# A nanobody interface with an archaeal phosphohexomutase domain

The target was the alpha-D-phosphohexomutase C-terminal domain-containing protein from Candidatus Bathyarchaeota archaeon.

Target sequence: MDPKLLSEGLEKIVGKNSTTDSTYGLRVSSEDSWVLVRESGTEPVLRVTAESKRPSVAGRIVKDTLALISRVLKGRT

Starting nanobody, numbered sequentially along the chain: QVQLQESGGGLVQAGGSLRLSCAASGNNPRLNSMGWYRQAPGKEREFVAAIIFGVIINYADSVKGRFTISRDNAKNTVYLQMNSLKPEDTAVYYCASQFYRYWGQGTQVTVSS

All structures and outcomes described here were predicted by computation, and none was tested in an experiment.

## Polar positions in CDR1 and CDR3

With the mutations P29→T/R101→N, the nanobody ended up with better predicted binding. In CDR1, P29 had made no lasting contact, whereas threonine hydrogen-bonded to the backbone of target G25. In CDR3, R101 had lain against target S7 and formed a salt bridge with target E11, while the shorter, neutral asparagine settled against target P3 and K4. The new contacts apparently outweighed the lost salt bridge, although neither mutation could be credited alone. Both were carried forward, and this variant became the working design.

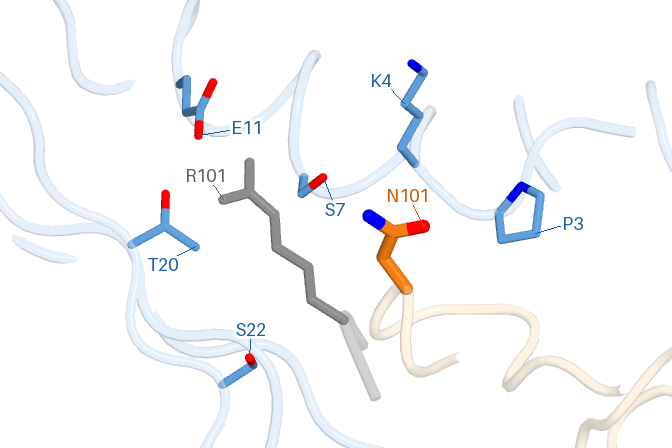
Binder R101→N near target P3, K4, S7 and E11, with the old side chain in gray, the new one in orange and target residues in blue. Each close-up shows one of several predicted models, with close polar atoms joined by dashes; the text counts only contacts that most of the models share.

When N32→W was introduced into CDR1, predicted binding held about steady. Tryptophan kept the backbone hydrogen bond to target E39 and packed against that residue, but gave up asparagine's hydrogen bond to the backbone of target S40. Elsewhere, binder F99 gained contact with target V72, and binder T29 lost its bond to target G25. The added packing may have roughly offset the lost hydrogen bonds. The working design kept N32.

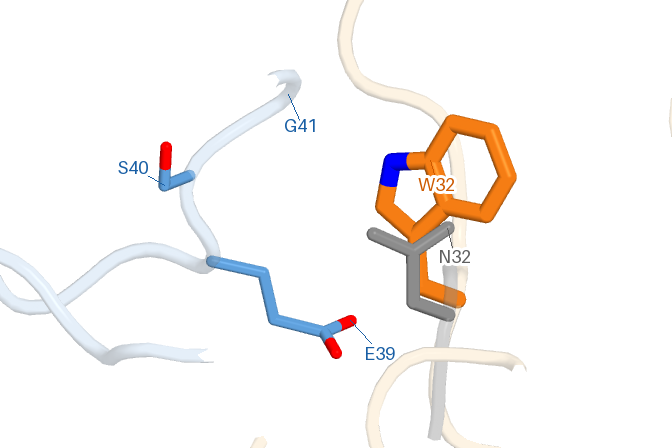
Binder N32→W beside target E39, S40 and G41.

## Large side chains in CDR3 and CDR2

The predicted change in binding for Y100→N was a large decrease. This CDR3 tyrosine had rested against target G25, L26 and R38 while hydrogen-bonding to the backbone of target E39. The variant could not be placed reliably on the target, so its contacts were unknown. Asparagine offered hydrogen-bonding groups, but probably lacked the reach and broad ring surface needed to span this patch.

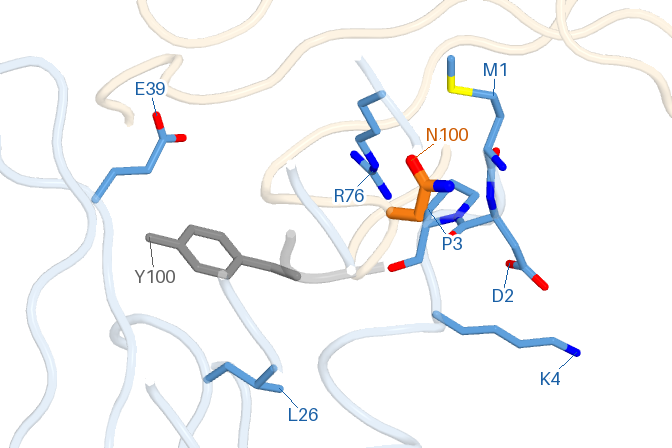
Binder Y100→N, superimposed on the working design's pose, with target residues including P3, L26 and E39.

The effect of I52→F in CDR2 was computed to be about neutral for binding. In the working design, isoleucine touched target R76. The larger phenylalanine kept that contact and also reached target M1. This suggested that the position had room for a ring but that the extra contact was worth little, and I52 was retained.

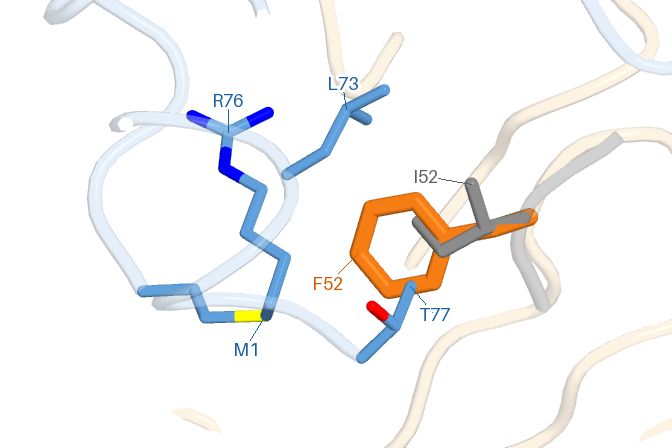
Binder I52→F among target M1, L73, R76 and T77.

Compared with the working design, F53→W/I56→T was predicted to bind more weakly. Binder F53 had occupied a hydrophobic patch formed by target P44, V45, L46 and L73. Tryptophan lay instead along target T42, E43 and P44, as though its larger ring did not fit the original site. Threonine at binder position 56 lost isoleucine's contact with target T77, while binder F99 gained one with target M1. Either CDR2 mutation could have caused the decline, and neither was kept.

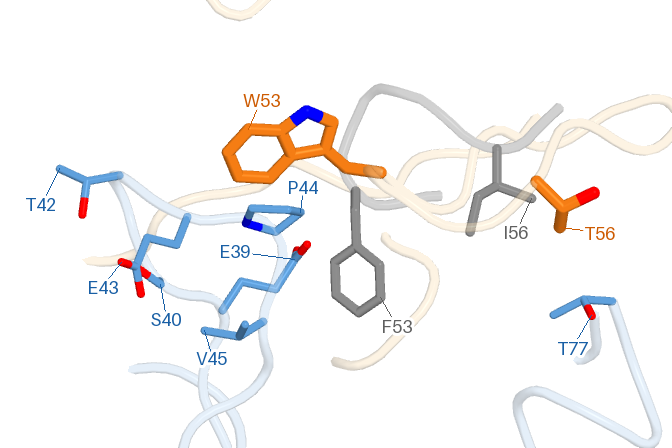
Binder F53→W/I56→T with target T42, E43, P44, V45 and T77.

Predicted affinity for L31→Q/Y100→L showed a decline from the working design. Binder L31 had only grazed target E39, and glutamine found no consistent partner. Leucine at binder position 100 still covered target G25 and L26, but lacked tyrosine's contact with target R38 and its bond to the target E39 backbone. Hydrogen bonds from binder T29, N32 and N58 to target G25, E39 and R76, respectively, also disappeared. The contacts pointed toward the missing tyrosine, though this pair could not establish that.

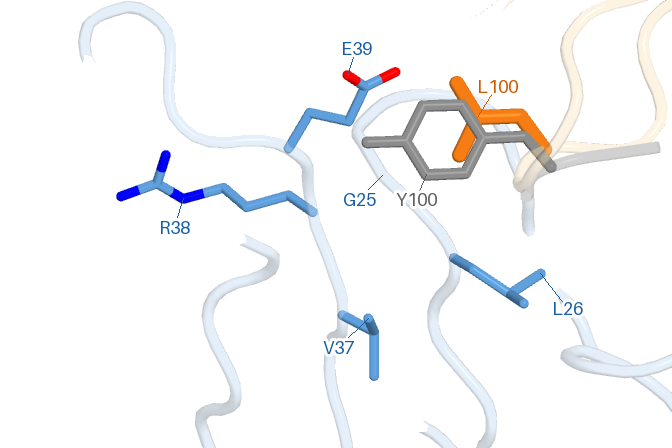
Binder Y100→L beside target G25, L26, R38 and E39.

As for S33→E/F53→L, the nanobody ended up binding far worse in the prediction, with no trustworthy arrangement of the complex. In CDR1, S33 had hydrogen-bonded to target E39 through both backbone and side chain. Glutamate there would plausibly have crowded the site and set one negative charge against another. Leucine meanwhile removed the aromatic ring from binder position 53, so the loss could not be assigned to either mutation from this variant alone.

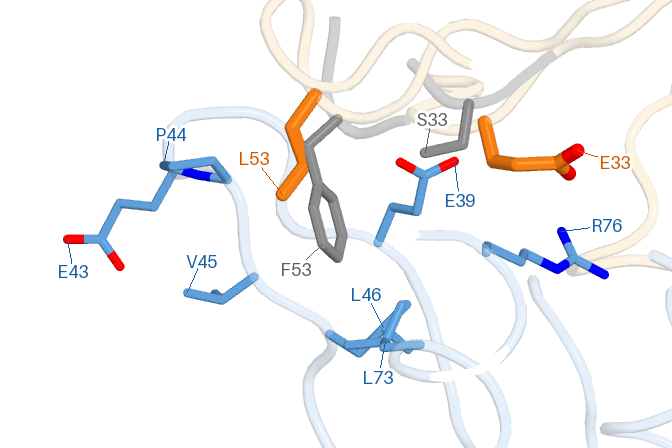
Binder S33→E/F53→L, overlaid on the working design's pose, near target E39, P44, V45, L46 and L73.

Introducing F53→I/N101→F gave much looser predicted binding, and the model did not settle on a dependable complex. Isoleucine put a branched aliphatic group where a flat ring had met the target's hydrophobic patch. Phenylalanine put a bulky ring where a small amide had met target P3 and K4. Both were plausible mismatches of shape, but their contributions could not be separated.

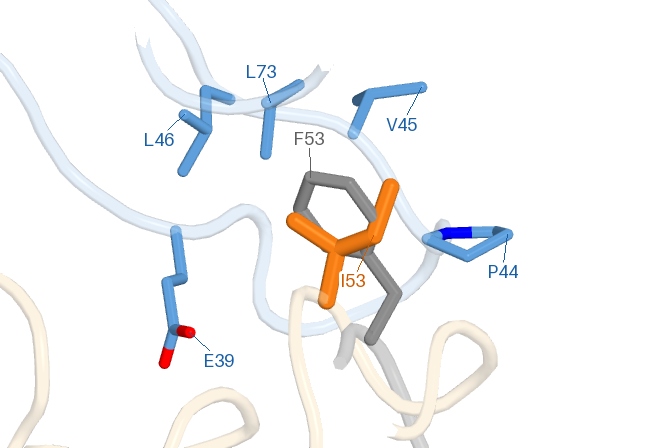
Binder F53→I with target E39, P44, V45, L46 and L73.

For F53→L alone, the computed change in binding was a decrease. Leucine still touched target P44, V45, L46 and L73 and added target E39, while binder V55 gained contact with target P44. However, binder N58 lost its bond to the target R76 backbone, and binder N101 lost contact with target P3. Touching the same residues evidently did not guarantee an equal fit, and the ring may have filled the patch more completely. The milder loss than with S33→E/F53→L also implied that S33→E had done harm in that pair.

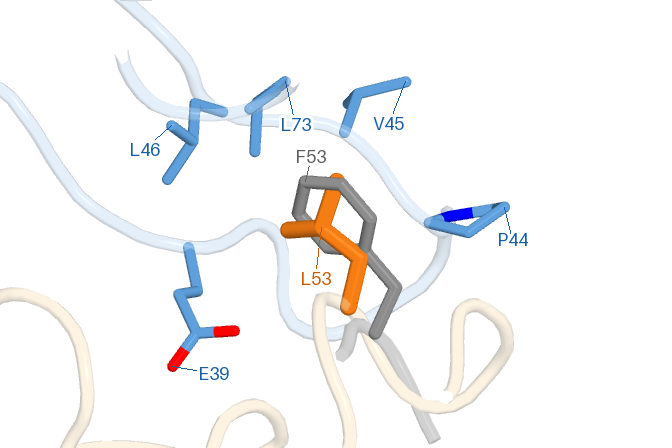
Binder F53→L beside target E39, P44, V45, L46 and L73.

## CDR3 positions 100 to 102

On its own, Y100→L had a strongly unfavorable effect on predicted binding. Leucine again kept target G25 and L26 but lost the contact with target R38 and the bond to the target E39 backbone. Binder T29 also lost its bond to target G25, binder S33 its backbone bond to target E39, and binder N101 its contact with target P3. Tyrosine therefore seemed to help seat CDR1 as well as its own loop. The contacts did not explain why the loss had been smaller when L31→Q was also present.

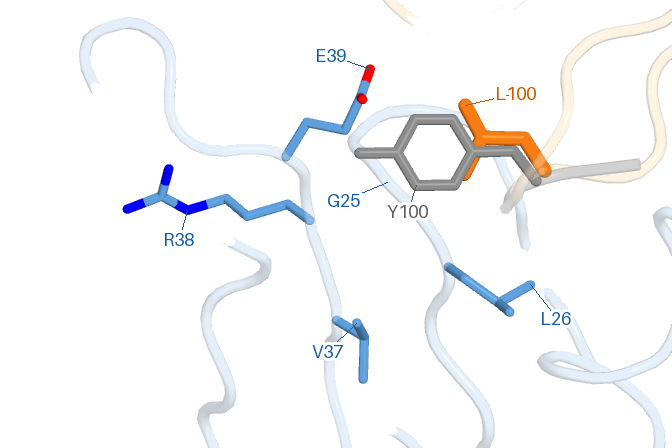
Binder Y100→L with target G25, L26, V37, R38 and E39.

Against the working design, F53→L/Y102→T was modelled as a much weaker binder, with no reliable placement. Binder Y102 had lain against target S22 and hydrogen-bonded to its backbone. Because F53→L alone had cost less, Y102→T probably added to the damage. Threonine retained a hydroxyl group, but on a side chain that may have been too short to do the same work.

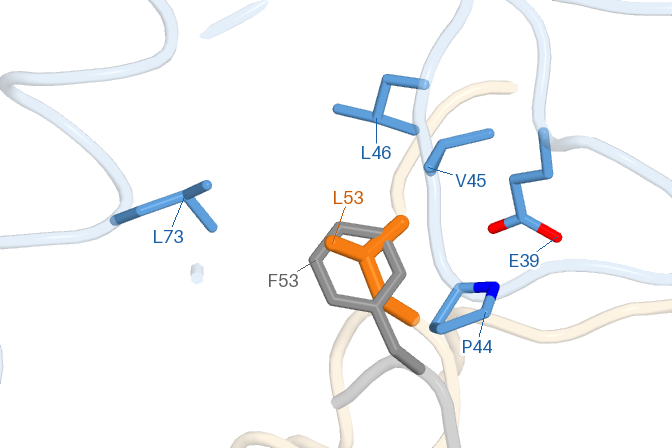
Binder F53→L near target P44, V45, L46 and L73.

The expected affinity of N101→H fell far below that of the working design. Histidine kept asparagine's contact with target K4 but lost target P3, while binder F99 gained target M1. Such modest contact changes did not account for so large a decline. The rigid imidazole may have fitted poorly beside the target's N-terminal segment. The result also made N101→F a credible contributor to the earlier loss with F53→I.

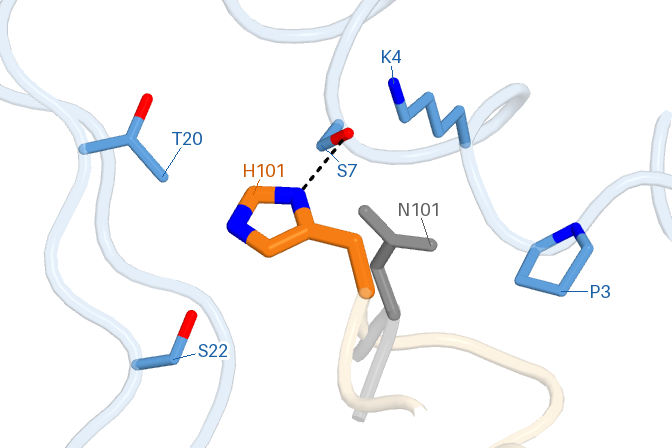
Binder N101→H among target P3, K4, S7, T20 and S22.

With Y100→G, the nanobody ended up with far worse predicted binding and could not be positioned with confidence. Glycine removed the whole side chain that had spanned target G25, L26 and R38, and probably made CDR3 more flexible too. Together with the asparagine and leucine variants, this suggested that the site needed tyrosine's combination of length, flat surface and hydrogen bonding.

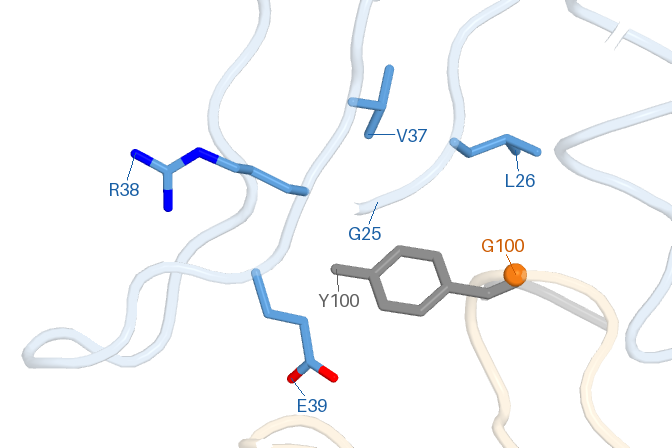
Binder Y100→G, placed on the working design's pose, beside target G25, L26, R38 and E39.

## The hydrophobic patch and the surrounding loops

When I52→L/Q98→Y was introduced, the model showed looser binding. Leucine lost the contact that binder I52 had made with target R76. In CDR3, Q98 had hydrogen-bonded to that same arginine through backbone and side chain, whereas tyrosine only packed against it and target M1. Binder F53 also lost target L73, and binder T29 and N58 lost their bonds to the target backbone. Trading polar contacts for bulk near target R76 may have shifted the nanobody, although neither mutation was examined alone.

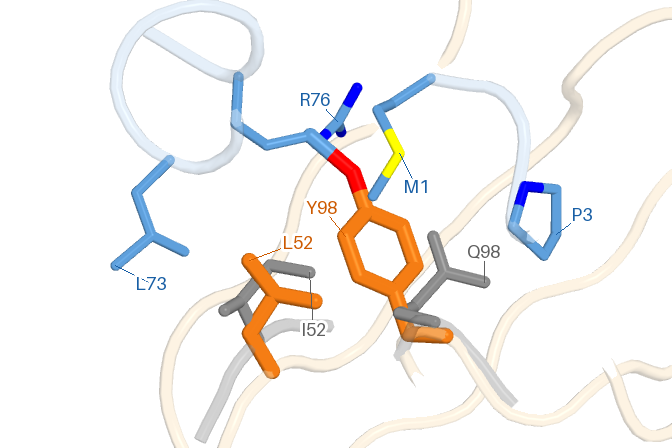
Binder I52→L/Q98→Y with target M1, P3, L73 and R76.

The predicted change in binding for Y100→G/N101→T was a steep decrease, and no credible complex emerged. The original neighbors had linked the target surface around L26 and E39 with target P3 and K4. Since Y100→G alone had been enough for a large loss, the variant showed only that threonine at binder position 101 did not rescue it.

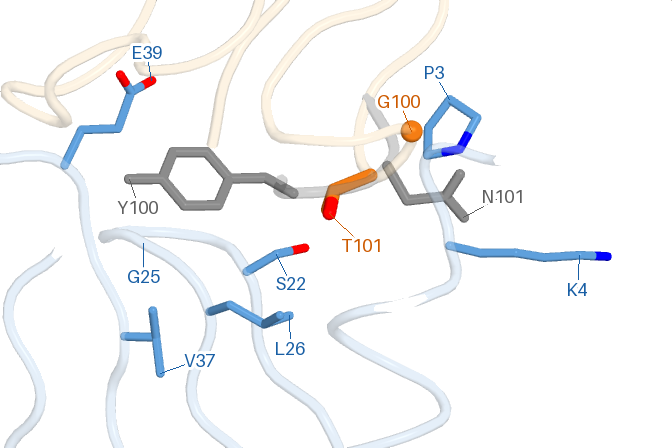
Binder Y100→G/N101→T, superimposed on the working design's pose, near target P3, K4, G25, L26 and E39.

Relative to the working design, F53→V was predicted to bind far more weakly, and its position on the target was uncertain. Valine was hydrophobic but presumably too short to bridge target P44, V45, L46 and L73 as phenylalanine had. The single mutations thus formed a trend with decreasing size: phenylalanine fared better than leucine, and leucine better than valine.

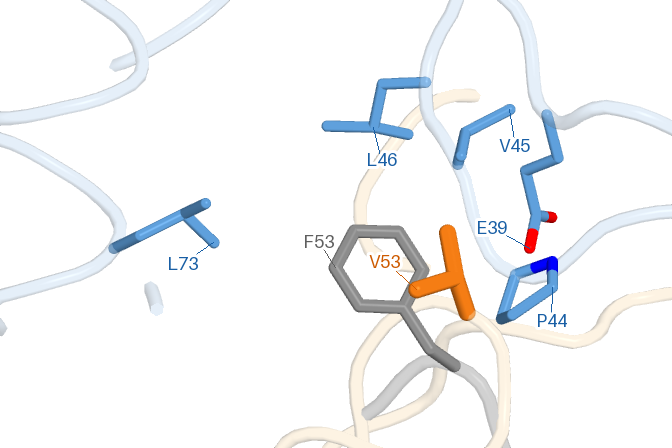
Binder F53→V among target E39, P44, V45, L46 and L73.

The computed effect of A96→V/Y100→G was highly unfavorable for binding, again without a dependable structure. Binder A96 had only brushed target P3. Whatever the larger valine offered there, it did not make up for removing the tyrosine from target G25, L26 and R38, and its own effect remained unknown. The working design was unchanged.

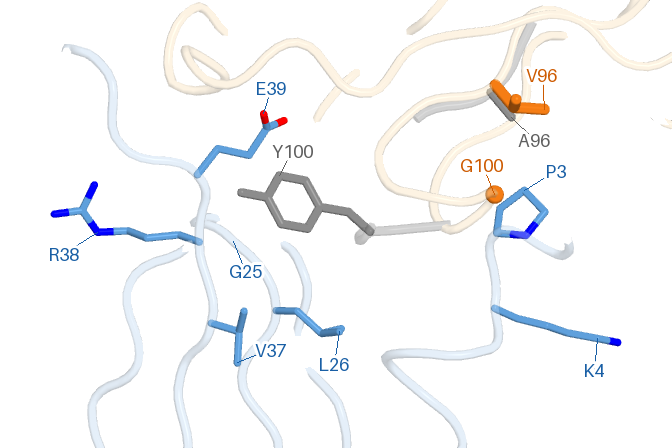
Binder A96→V/Y100→G, overlaid on the working design's pose, with target P3, G25, L26, R38 and E39.

Predicted affinity for R30→S was an improvement over the working design. This CDR1 arginine had leaned on target G41, whereas serine sat against target E39, already a partner of binder N32, S33, F99 and Y100. A small side chain may have let the loop settle there without having to immobilize a long, flexible one. Binder T29 lost its bond to target G25, so that bond was apparently dispensable in this setting. The mutation was carried forward.

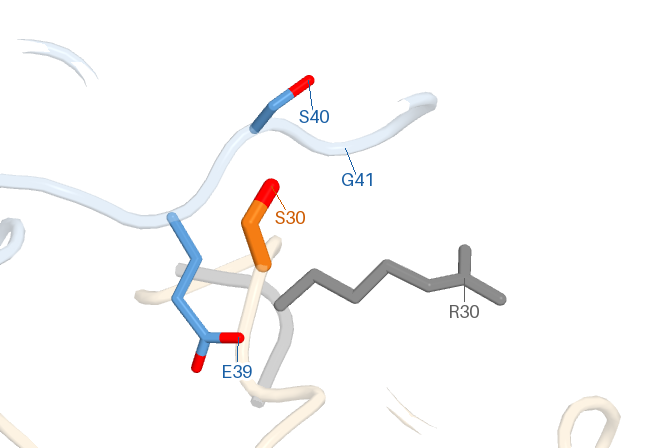
Binder R30→S beside target E39, S40 and G41.

## The interface as a whole

The best design overall carried P29→T/R30→S/R101→N. It was predicted to bind far better than the starting nanobody, and its interface was modelled with moderate confidence.

Final sequence: QVQLQESGGGLVQAGGSLRLSCAASGNNTSLNSMGWYRQAPGKEREFVAAIIFGVIINYADSVKGRFTISRDNAKNTVYLQMNSLKPEDTAVYYCASQFYNYWGQGTQVTVSS

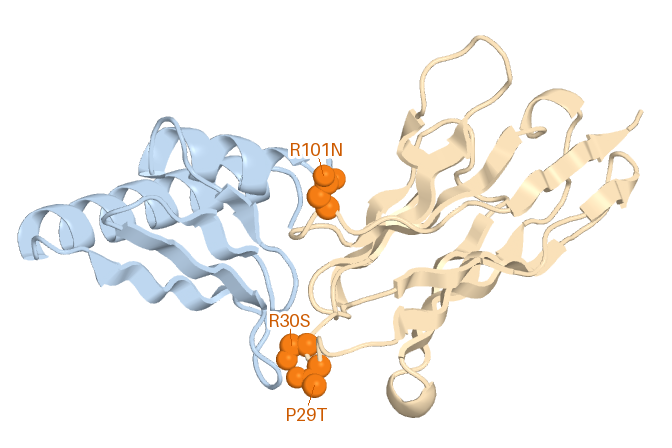
The final complex, with the target in pale blue, the binder in pale orange and side chains that differ from the start as orange spheres.

The predictions favored an aromatic core on the binder: phenylalanine at 53 for target P44, V45, L46 and L73, and tyrosine at 100 for target G25, L26, R38 and the E39 backbone. Tyrosine at binder position 102, against target S22, had less direct support. Binder F99 contacted target M1, L6, E39, L46 and L73, and framework residues Y37 and W103 met target P3, but these positions were never varied.

Around that core, the predictions favored small, neutral polar side chains on the binder: serine at 30 and probably at 33, both beside target E39, and asparagine at 101 against target P3 and K4. Larger aromatic residues at binder positions 32 and 52 were tolerated without benefit. The models argued against shrinking binder F53 or Y100 and against histidine at 101. On the weaker evidence of paired mutations, they also discouraged tryptophan at binder position 53, disturbing the contacts with target R76, and placing an acidic side chain opposite target E39.